Scientist: The target is a bacterial protein annotated as a putative transcriptional regulator, possibly one domain of it: MSLLKNKYRDSNNFNQMIVDCLGCKWTVLLLENIALGTNRPGKLAKVADGLTTKVLNQCLKRMIDYEILEKRSFSEIPPRVEYYLTPFGLELYQLLLELKNVHKKYFVASVET

The starting nanobody, numbered sequentially along its chain, is: QVQLVESGGGVVQTGDSLMLSCTVSGHISSIKIVGWFRQTPRKQREFVAAIFWSNGNAIYGNSVKGRFTVSRDNAKNMVYLRMNSLKPEDTAVYFCAVSLRYIAQLANAEEYDYWGQGTQVTVSS

Predicted structure:
């Protein structure tokens, strides 16, 4: 793994991870798509309106820096790049689903008179 | 070793609902993920859904999202696939599968460690 991994393991780095990665409005959507096999940059750029290639690459880079994702490059012409959740990334994603369900419980599933 | 047995398959009509069960036994303490896959004779196994063993949260393939629900009964070591609004294209052999690890792709059948024998679901028009 990278030297960045050791740099981000203390409690202050956890808070920075939350801000940098989980504050991005497409983080959950990107992790879901990657977990399900939509993991090439060109396909990922099309998963949401308003998601530009520049913003996508910034989000992916931050998630790699925090070891939520890993990048795999394959020797093809043109080169093929794919993103994969790490074990940490998948475990984090399941917790994000829990948070989404908590939010839904209190703010989404209301019947109005 | 983990053993998986699917049940609840059958013949139903378009628009019907059906619930499949997966009974999980053996060395179940290491299970992380239970997946549902389906297969027709001429295609690779298609991911249907997965559930995280620890907390019961689930994720769904796009072709079944909104129609299918996965749940877990902790007391019975059972996983359920409730299939609503069934269509002829849902006709397949349905398999449950187990991963003992947090895997890189939930939809990749090759990452799952143990498989059931499958149960046939046939949806008539």
């Amino acid at each position: 793994m990278s030297l960045l991994k050791n740099k981000y393991r203390d409690s202050n780095n956890f808070n920075q991870m939350i801000v940098d990665c989980l504050g991005c409005k497409w983080t959950v959507l990107l992790l879901e798509n990657i977990a399900l096999g939509t993991n090439r940059p060109g396909k990922l750029a099309k998963v949401a309106d308003g998601l530009t290639t520049k913003v996508l690459n910034q989000c992916l880079k931050r998630m790699i820096d925090y070891e939520i994702l890993e990048k795999r490059s394959f020797s093809e012409i043109p080169p093929r790049v794919e993103y994969y959740l790490t074990p940490f990334g998948l475990e984090l994603y399941q917790l994000l689903l829990e948070l989404k369900n908590v939010h839904k419980k209190y703010f989404v599933a209301s019947v109005e008179t | 070793q983990v053993q998986l047995v699917e049940s609840g398959g059958g013949v139903v009509q378009t628009g019907d609902s059906l619930m499949l069960s997966c009974t999980v036994s053996g060395h179940i303490s290491s299970i992380k993920i239970v997946g549902w896959f389906r297969q027709t004779p001429r295609k690779q196994r298609e991911f249907v859904a997965a559930i995280f063993w620890s907390n019961g949260n689930a994720i769904y393939g796009n072709s079944v999202k909104g129609r299918f629900t996965v749940s877990r009964d902790n007391a019975k070591n059972m996983v359920y696939l409730r299939m609503n609004s069934l269509k002829p294209e849902d006709t397949a052999v349905y398999f449950c599968a187990v991963s003992l690890r947090y895997i890189a792709q939930l939809a990749n059948a090759e990452e799952y460690d143990y498989w059931g024998q499958g149960t046939q679901v046939t949806v008539s028009s």

Colleague: All structures and effects on binding here are model predictions, untested by any assay.

Scientist: What does F52Y+Y102F do? The binder's Phe52, in CDR2, packs on target Leu90 and Gln94. Its Tyr102, in CDR3, touches both, plus Pro87 and Glu91, and hydrogen-bonds to Gln94.

Colleague: It is predicted to impair binding severely, leaving no reliable pose. One ring gains a hydroxyl and the other loses one against the same target helix, and this pair alone cannot show which matters.

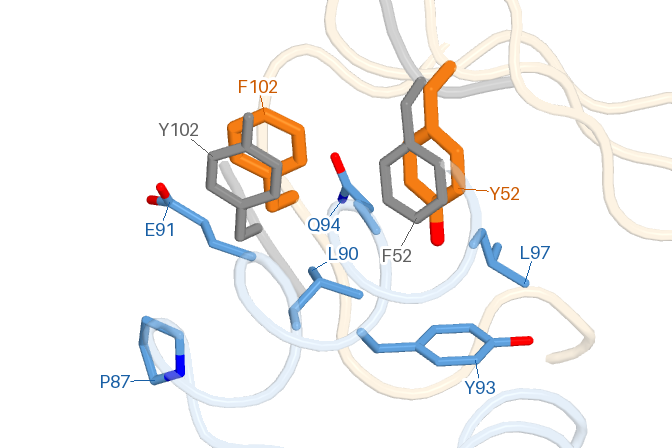
F52Y+Y102F near target Leu90 and Gln94, with old side chains gray, new ones orange and target residues blue. Only one of the repeated predictions is pictured each time, with dashes for its possible hydrogen bonds; some don't hold up in repeat predictions, and the text doesn't count them.

Scientist: And N55Y+A104L? Binder Asn55, in CDR2, grazes target Gln94 and Glu98, while Ala104, in CDR3, rests on target Tyr84.

Colleague: The modelled interaction gets weaker. Tyr55 packs on target Gln94 and Leu95, Leu104 meets Thr86 instead of Tyr84, and binder Asn57 loses its hydrogen bond to target Asn101. The extra bulk may shift the fit.

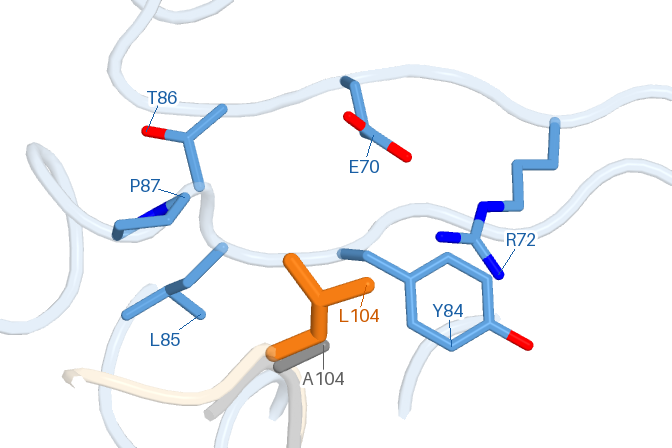
A104L beside target Tyr84, Leu85 and Thr86.

Scientist: What about I33T+R101Y? Binder Ile33, in CDR1, only brushes target Leu90, and Arg101, in CDR3, makes no lasting contact.

Colleague: Predicted binding falls sharply, and the model cannot place the nanobody with confidence. The contacts don't explain this; either residue might support the loops' shape.

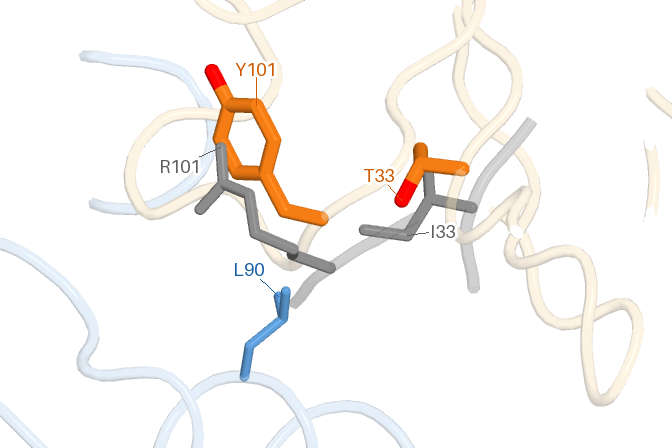
I33T+R101Y with target Leu90.

Scientist: Take F52L+Y102T, replacing the two binder rings that lie on target Leu90 and Gln94.

Colleague: The modelled interaction gets far weaker, with no dependable arrangement. Leucine and threonine offer less surface than the rings and probably cover this helix poorly.

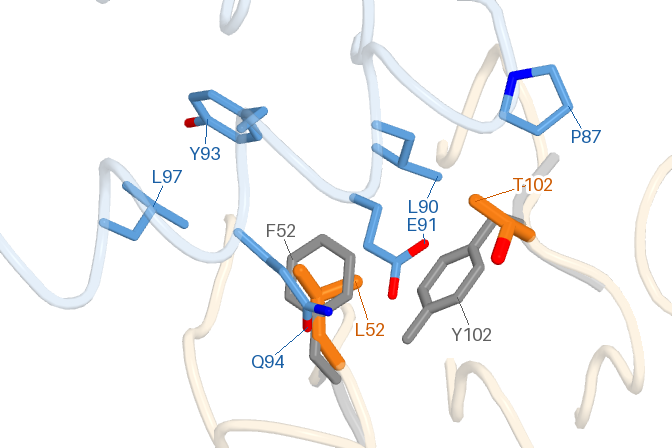
F52L+Y102T laid onto the earlier design's pose, near target Pro87, Leu90 and Gln94.

Scientist: How does Y102L+I103L fare? Binder Tyr102 spans the target from Pro87 to Gln94, while its neighbour Ile103 hardly reaches Leu90.

Colleague: This variant is predicted to impair binding greatly, and no convincing complex forms. Losing the flat ring is a plausible cause, though altered branching at 103 could also disturb CDR3.

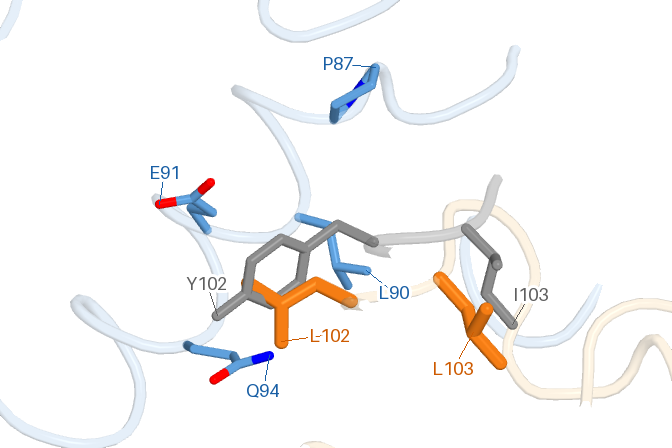
Y102L+I103L near target Pro87, Leu90, Glu91 and Gln94.

Scientist: What of Q105I+L106Y in CDR3? Binder Gln105 lies against target Tyr84. Leu106 touches target Leu90 and makes a backbone-to-backbone hydrogen bond with Ala35.

Colleague: Modelled binding weakens drastically, without a trustworthy pose. Tyrosine may be too large where the backbones meet, but the two substitutions are not separated here.

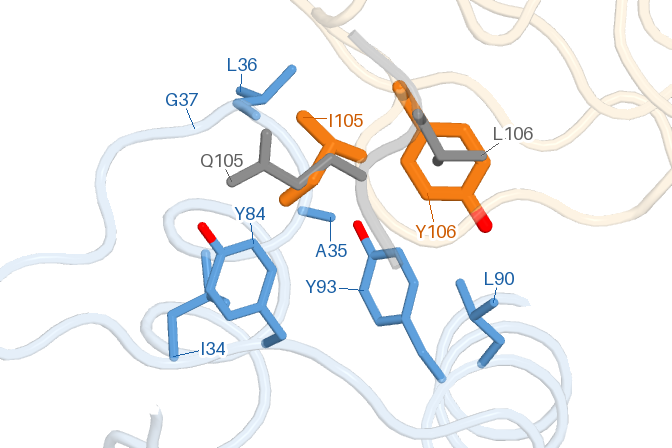
Q105I+L106Y near target Ala35, Tyr84 and Leu90.

Scientist: And F52Y+I59V? Binder Phe52 covers target Leu90 and Gln94, and Ile59, also in CDR2, contacts Glu32, Leu36 and Tyr93.

Colleague: The predicted loss of binding is large, and the placement is uncertain. Both variants containing F52Y behave this way, suggesting that its hydroxyl fits poorly against a partly nonpolar surface. The starting design remains the incumbent.

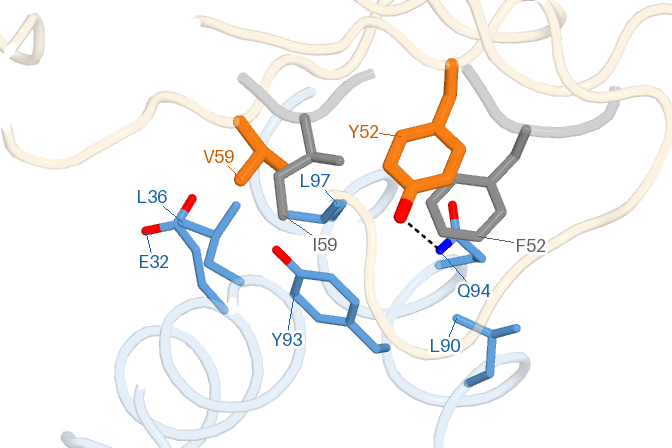
F52Y+I59V near target Leu36, Leu90, Tyr93 and Gln94.

Scientist: What about Q105I alone, changing the binder glutamine on target Tyr84?

Colleague: It is predicted to improve binding and becomes the incumbent. Ile105 keeps Tyr84 and adds target Gly37, so a nonpolar side chain seems to suit the space between that strand and loop. This also points to L106Y as the problem in the earlier pair.

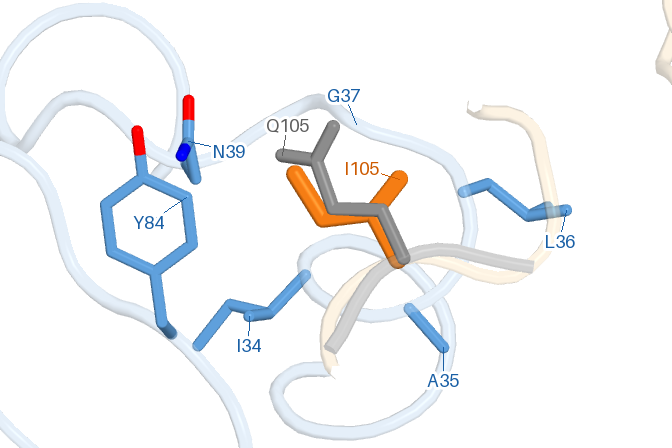
Q105I beside target Gly37 and Tyr84.

Scientist: How about N57A+A104S? Binder Asn57, in CDR2, packs on target Leu97 and hydrogen-bonds to Glu98 and Asn101. Ala104 sits on target Tyr84.

Colleague: The modelled interaction gets stronger, and both substitutions join the incumbent. Ala57 gives up the hydrogen bonds but keeps Leu97. Ser104 stays on Tyr84 and hydrogen-bonds to the target's Leu85 backbone, while binder Asn55 now packs on Gln94. Exposed hydrogen bonds often add little because water competes for them, which may explain why Asn57 is dispensable. Neither substitution can take sole credit.

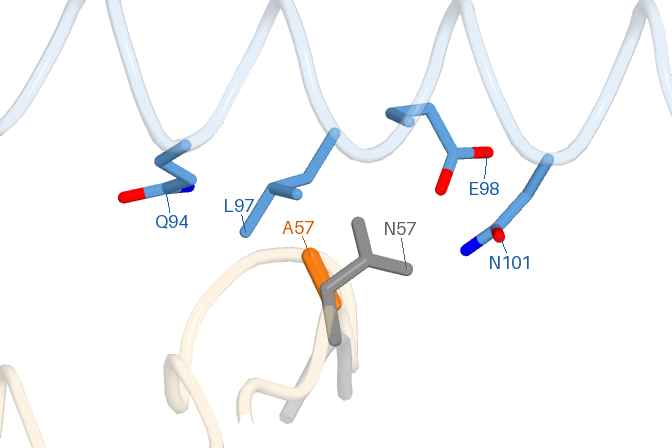
N57A near target Leu97, Glu98 and Asn101.

Scientist: What does I59L+L106Y do? Binder Ile59 touches target Glu32, Leu36 and Tyr93. Leu106 packs on Ala35 and Leu90, keeping its backbone bond to Ala35.

Colleague: It is predicted to impair binding heavily, and no credible pose emerges. Crowding by Tyr106 again seems likely, although leucine's different shape at 59 may contribute.

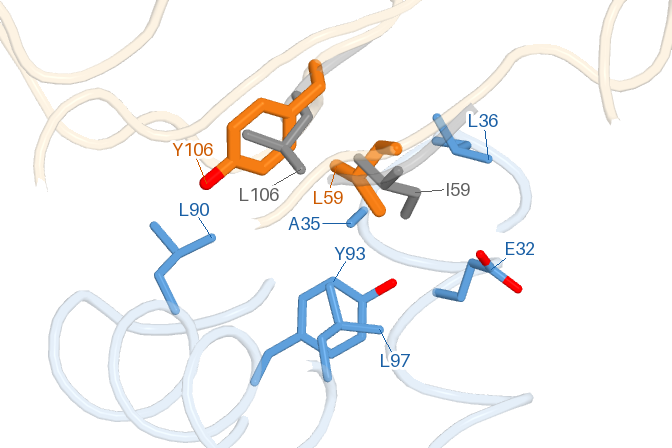
I59L+L106Y near target Ala35, Leu36, Leu90 and Tyr93.

Scientist: And L106I, at that same binder position against target Ala35 and Leu90?

Colleague: Predicted binding is essentially unchanged, so the incumbent keeps leucine. Ile106 preserves both packing contacts and the backbone bond. Similar size and hydrophobicity apparently matter more than where the side chain branches.

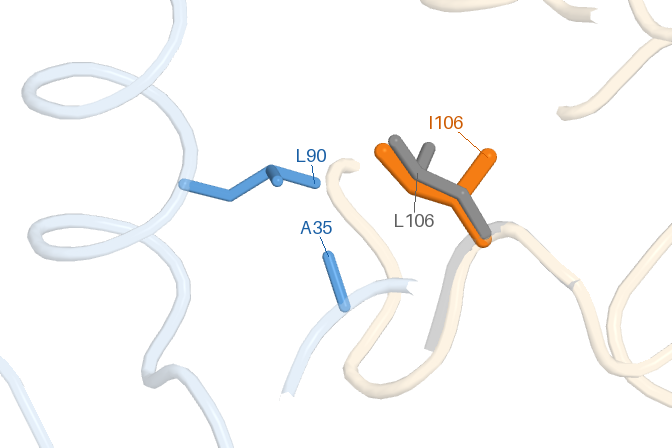
L106I beside target Ala35 and Leu90.

Scientist: What about G56S? Binder Gly56, in CDR2, has no persistent contact with the target.

Colleague: The modelled interaction stays about as strong, and the serine is not kept. It makes no steady contact either. Neighbouring Asn55 gains a hydrogen bond to target Glu98, without evident benefit.

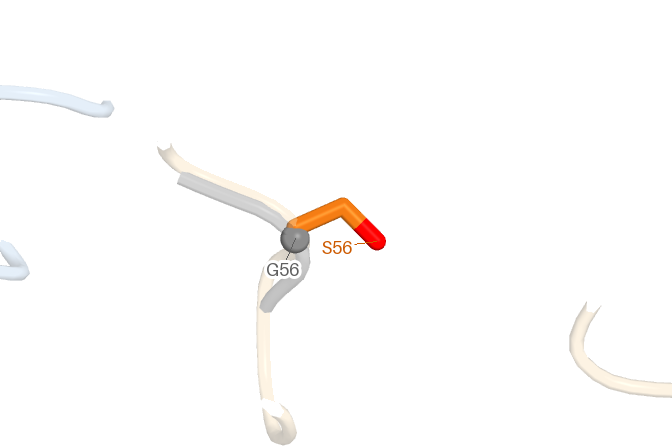
G56S, with no target residue close enough to be drawn.

Scientist: And N108D? Binder Asn108, in CDR3, also lacks a stable target contact.

Colleague: It makes no real difference to predicted binding, and the incumbent stands. Asp108 likewise stays off the target, so its negative charge presumably finds little to attract or repel.

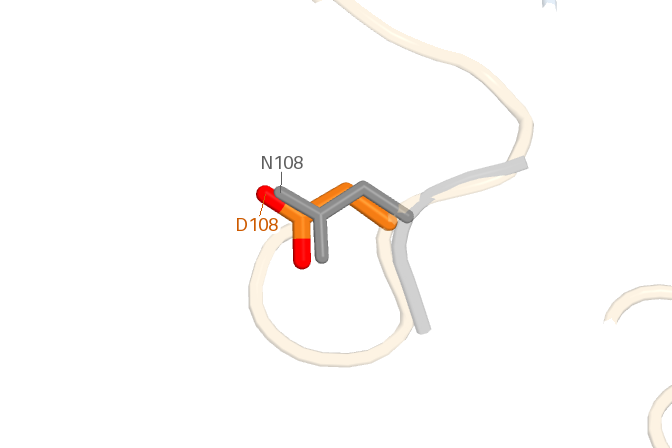
N108D, with no target residue near enough to show.

Scientist: How does I59V+I105M fare? Binder Ile59 contacts target Glu32, Leu36 and Tyr93, and Ile105 contacts Gly37 and Tyr84.

Colleague: This variant is predicted to improve binding and is the new incumbent. Val59 drops Glu32 but retains Leu36 and Tyr93. Met105 keeps its predecessor's contacts and reaches target Asn39, and binder Ser104 now bonds to Leu85 backbone to backbone. Methionine's flexible length may fill the space better, or valine may ease the fit beside a charged residue. Valine's acceptance here also casts more suspicion on F52Y in their earlier pairing.

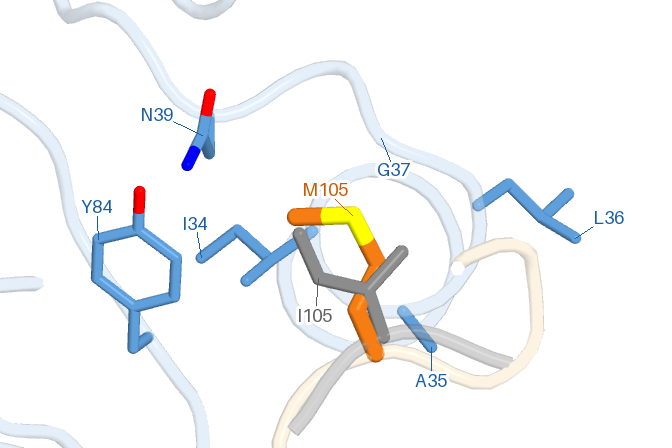
I105M beside target Gly37, Asn39 and Tyr84.

Scientist: What about L106S, replacing the binder leucine that packs on target Ala35 and Leu90?

Colleague: The modelled interaction gets much weaker, and the pose is no longer reliable. Serine has the backbone needed to bond with Ala35, so the likely loss is the nonpolar packing that holds it there.

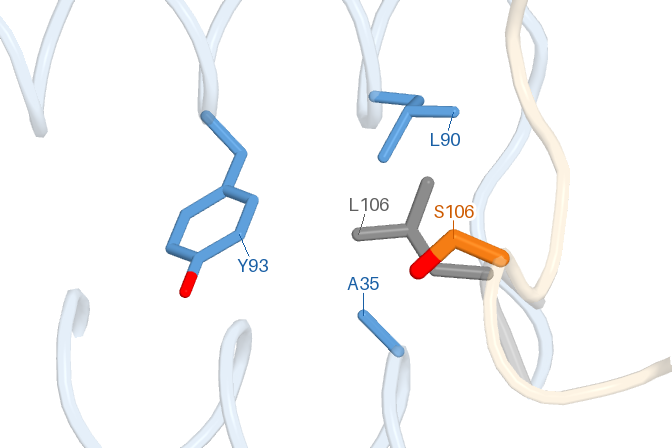
L106S laid onto the earlier design's pose, near target Ala35, Leu90 and Tyr93.

Scientist: And Y102N? Binder Tyr102 packs on target Pro87, Leu90, Glu91 and Gln94, with a hydrogen bond to Gln94.

Colleague: That is predicted to impair binding. Asn102 still touches the first three and hydrogen-bonds to Glu91, but loses Gln94. Binder Asn55 and Ser104 also lose their bonds to the backbones of target Gln94 and Leu85, respectively. A small polar group seems unable to replace the ring's broad support.

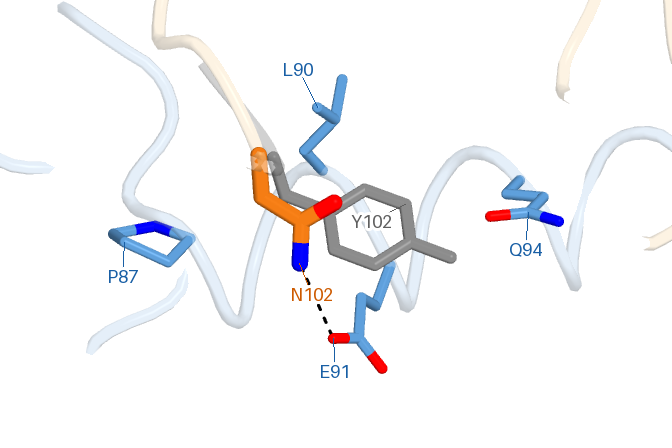
Y102N near target Pro87, Leu90, Glu91 and Gln94.

Scientist: What does Y102F do alone, removing the binder hydroxyl beside target Gln94?

Colleague: Modelled binding holds roughly level, and the incumbent keeps tyrosine. Phe102 retains the packing, although it and binder Asn55 each lose a hydrogen bond to Gln94. The ring therefore appears more important than the hydroxyl, making F52Y the likelier cause of the first variant's result.

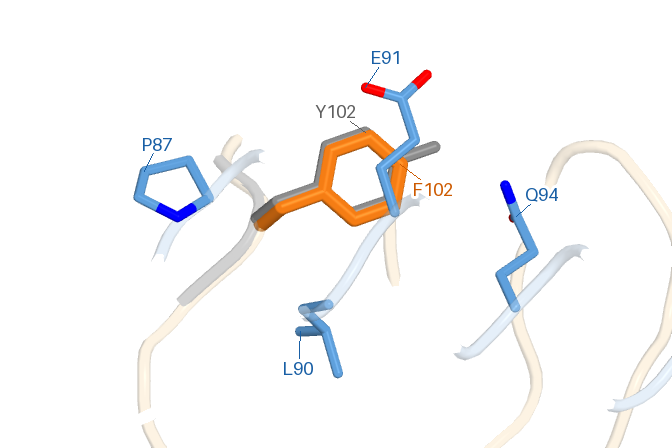
Y102F against target Pro87, Leu90, Glu91 and Gln94.

Scientist: And F52S+S104N? Binder Phe52 lies on target Leu90 and Gln94. Ser104 touches Tyr84 and pairs with the Leu85 backbone.

Colleague: Predicted binding drops steeply, with no well-defined complex. Serine removes the ring's packing, and asparagine may crowd the target strand; either could be responsible.

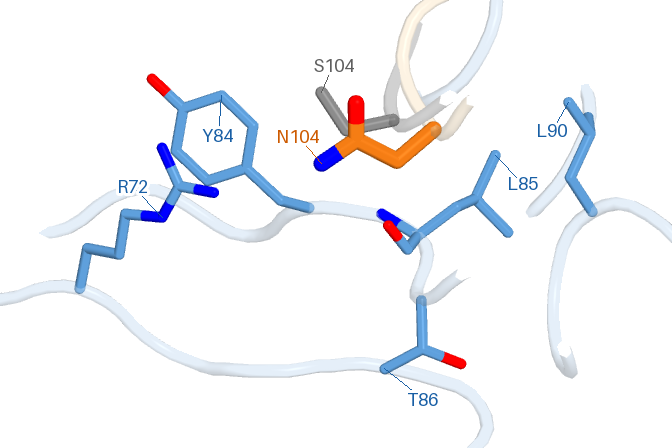
S104N laid onto the earlier design's pose, near target Tyr84, Leu85 and Thr86.

Scientist: Which design is best overall?

Colleague: The incumbent, carrying N57A+I59V+A104S+Q105M relative to the start. Its predicted binding is far stronger, though confidence in the modelled interface is only moderate. Its sequence is: QVQLVESGGGVVQTGDSLMLSCTVSGHISSIKIVGWFRQTPRKQREFVAAIFWSNGAAVYGNSVKGRFTVSRDNAKNMVYLRMNSLKPEDTAVYFCAVSLRYISMLANAEEYDYWGQGTQVTVSS

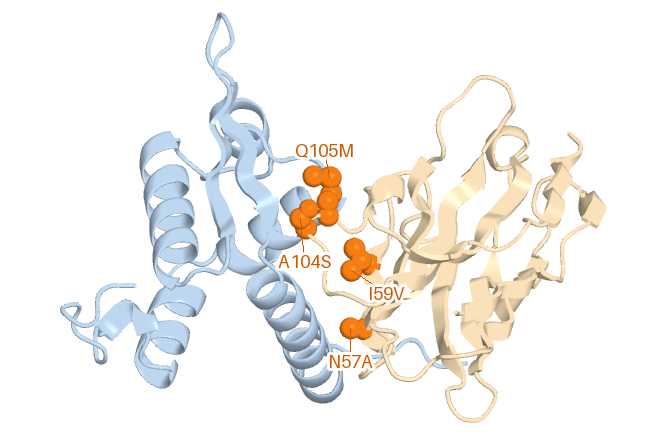
The final complex, with the target pale blue, the binder pale orange and side chains that differ from the start as orange spheres.

Scientist: What does this target want from a binder?

Colleague: The predictions favor aromatic cover around target Leu90 and Gln94. That means tyrosine or phenylalanine at binder position 102, and phenylalanine at 52, although 52 was only changed in pairs. Binder Ser54 and Asn55 add hydrogen bonds to Gln94.

In CDR3, they favor leucine or isoleucine at 106 against target Ala35 and Leu90, with the backbones of 106 and Ala107 bonding to Ala35. Position 105 suits a nonpolar side chain, such as methionine, between target Gly37 and Tyr84, and 104 seems to need a small one beside Leu85. Compact nonpolar residues at binder 57 and 59 suffice against target Leu97, Leu36 and Tyr93, with framework Phe47 also covering Leu36.

The predictions argue against losing the ring at 102, replacing Phe52, putting serine or tyrosine at 106, and probably adding bulk at 104. They also advise care with binder Ile33 and Arg101, where changing both is costly despite their scant contact with the target.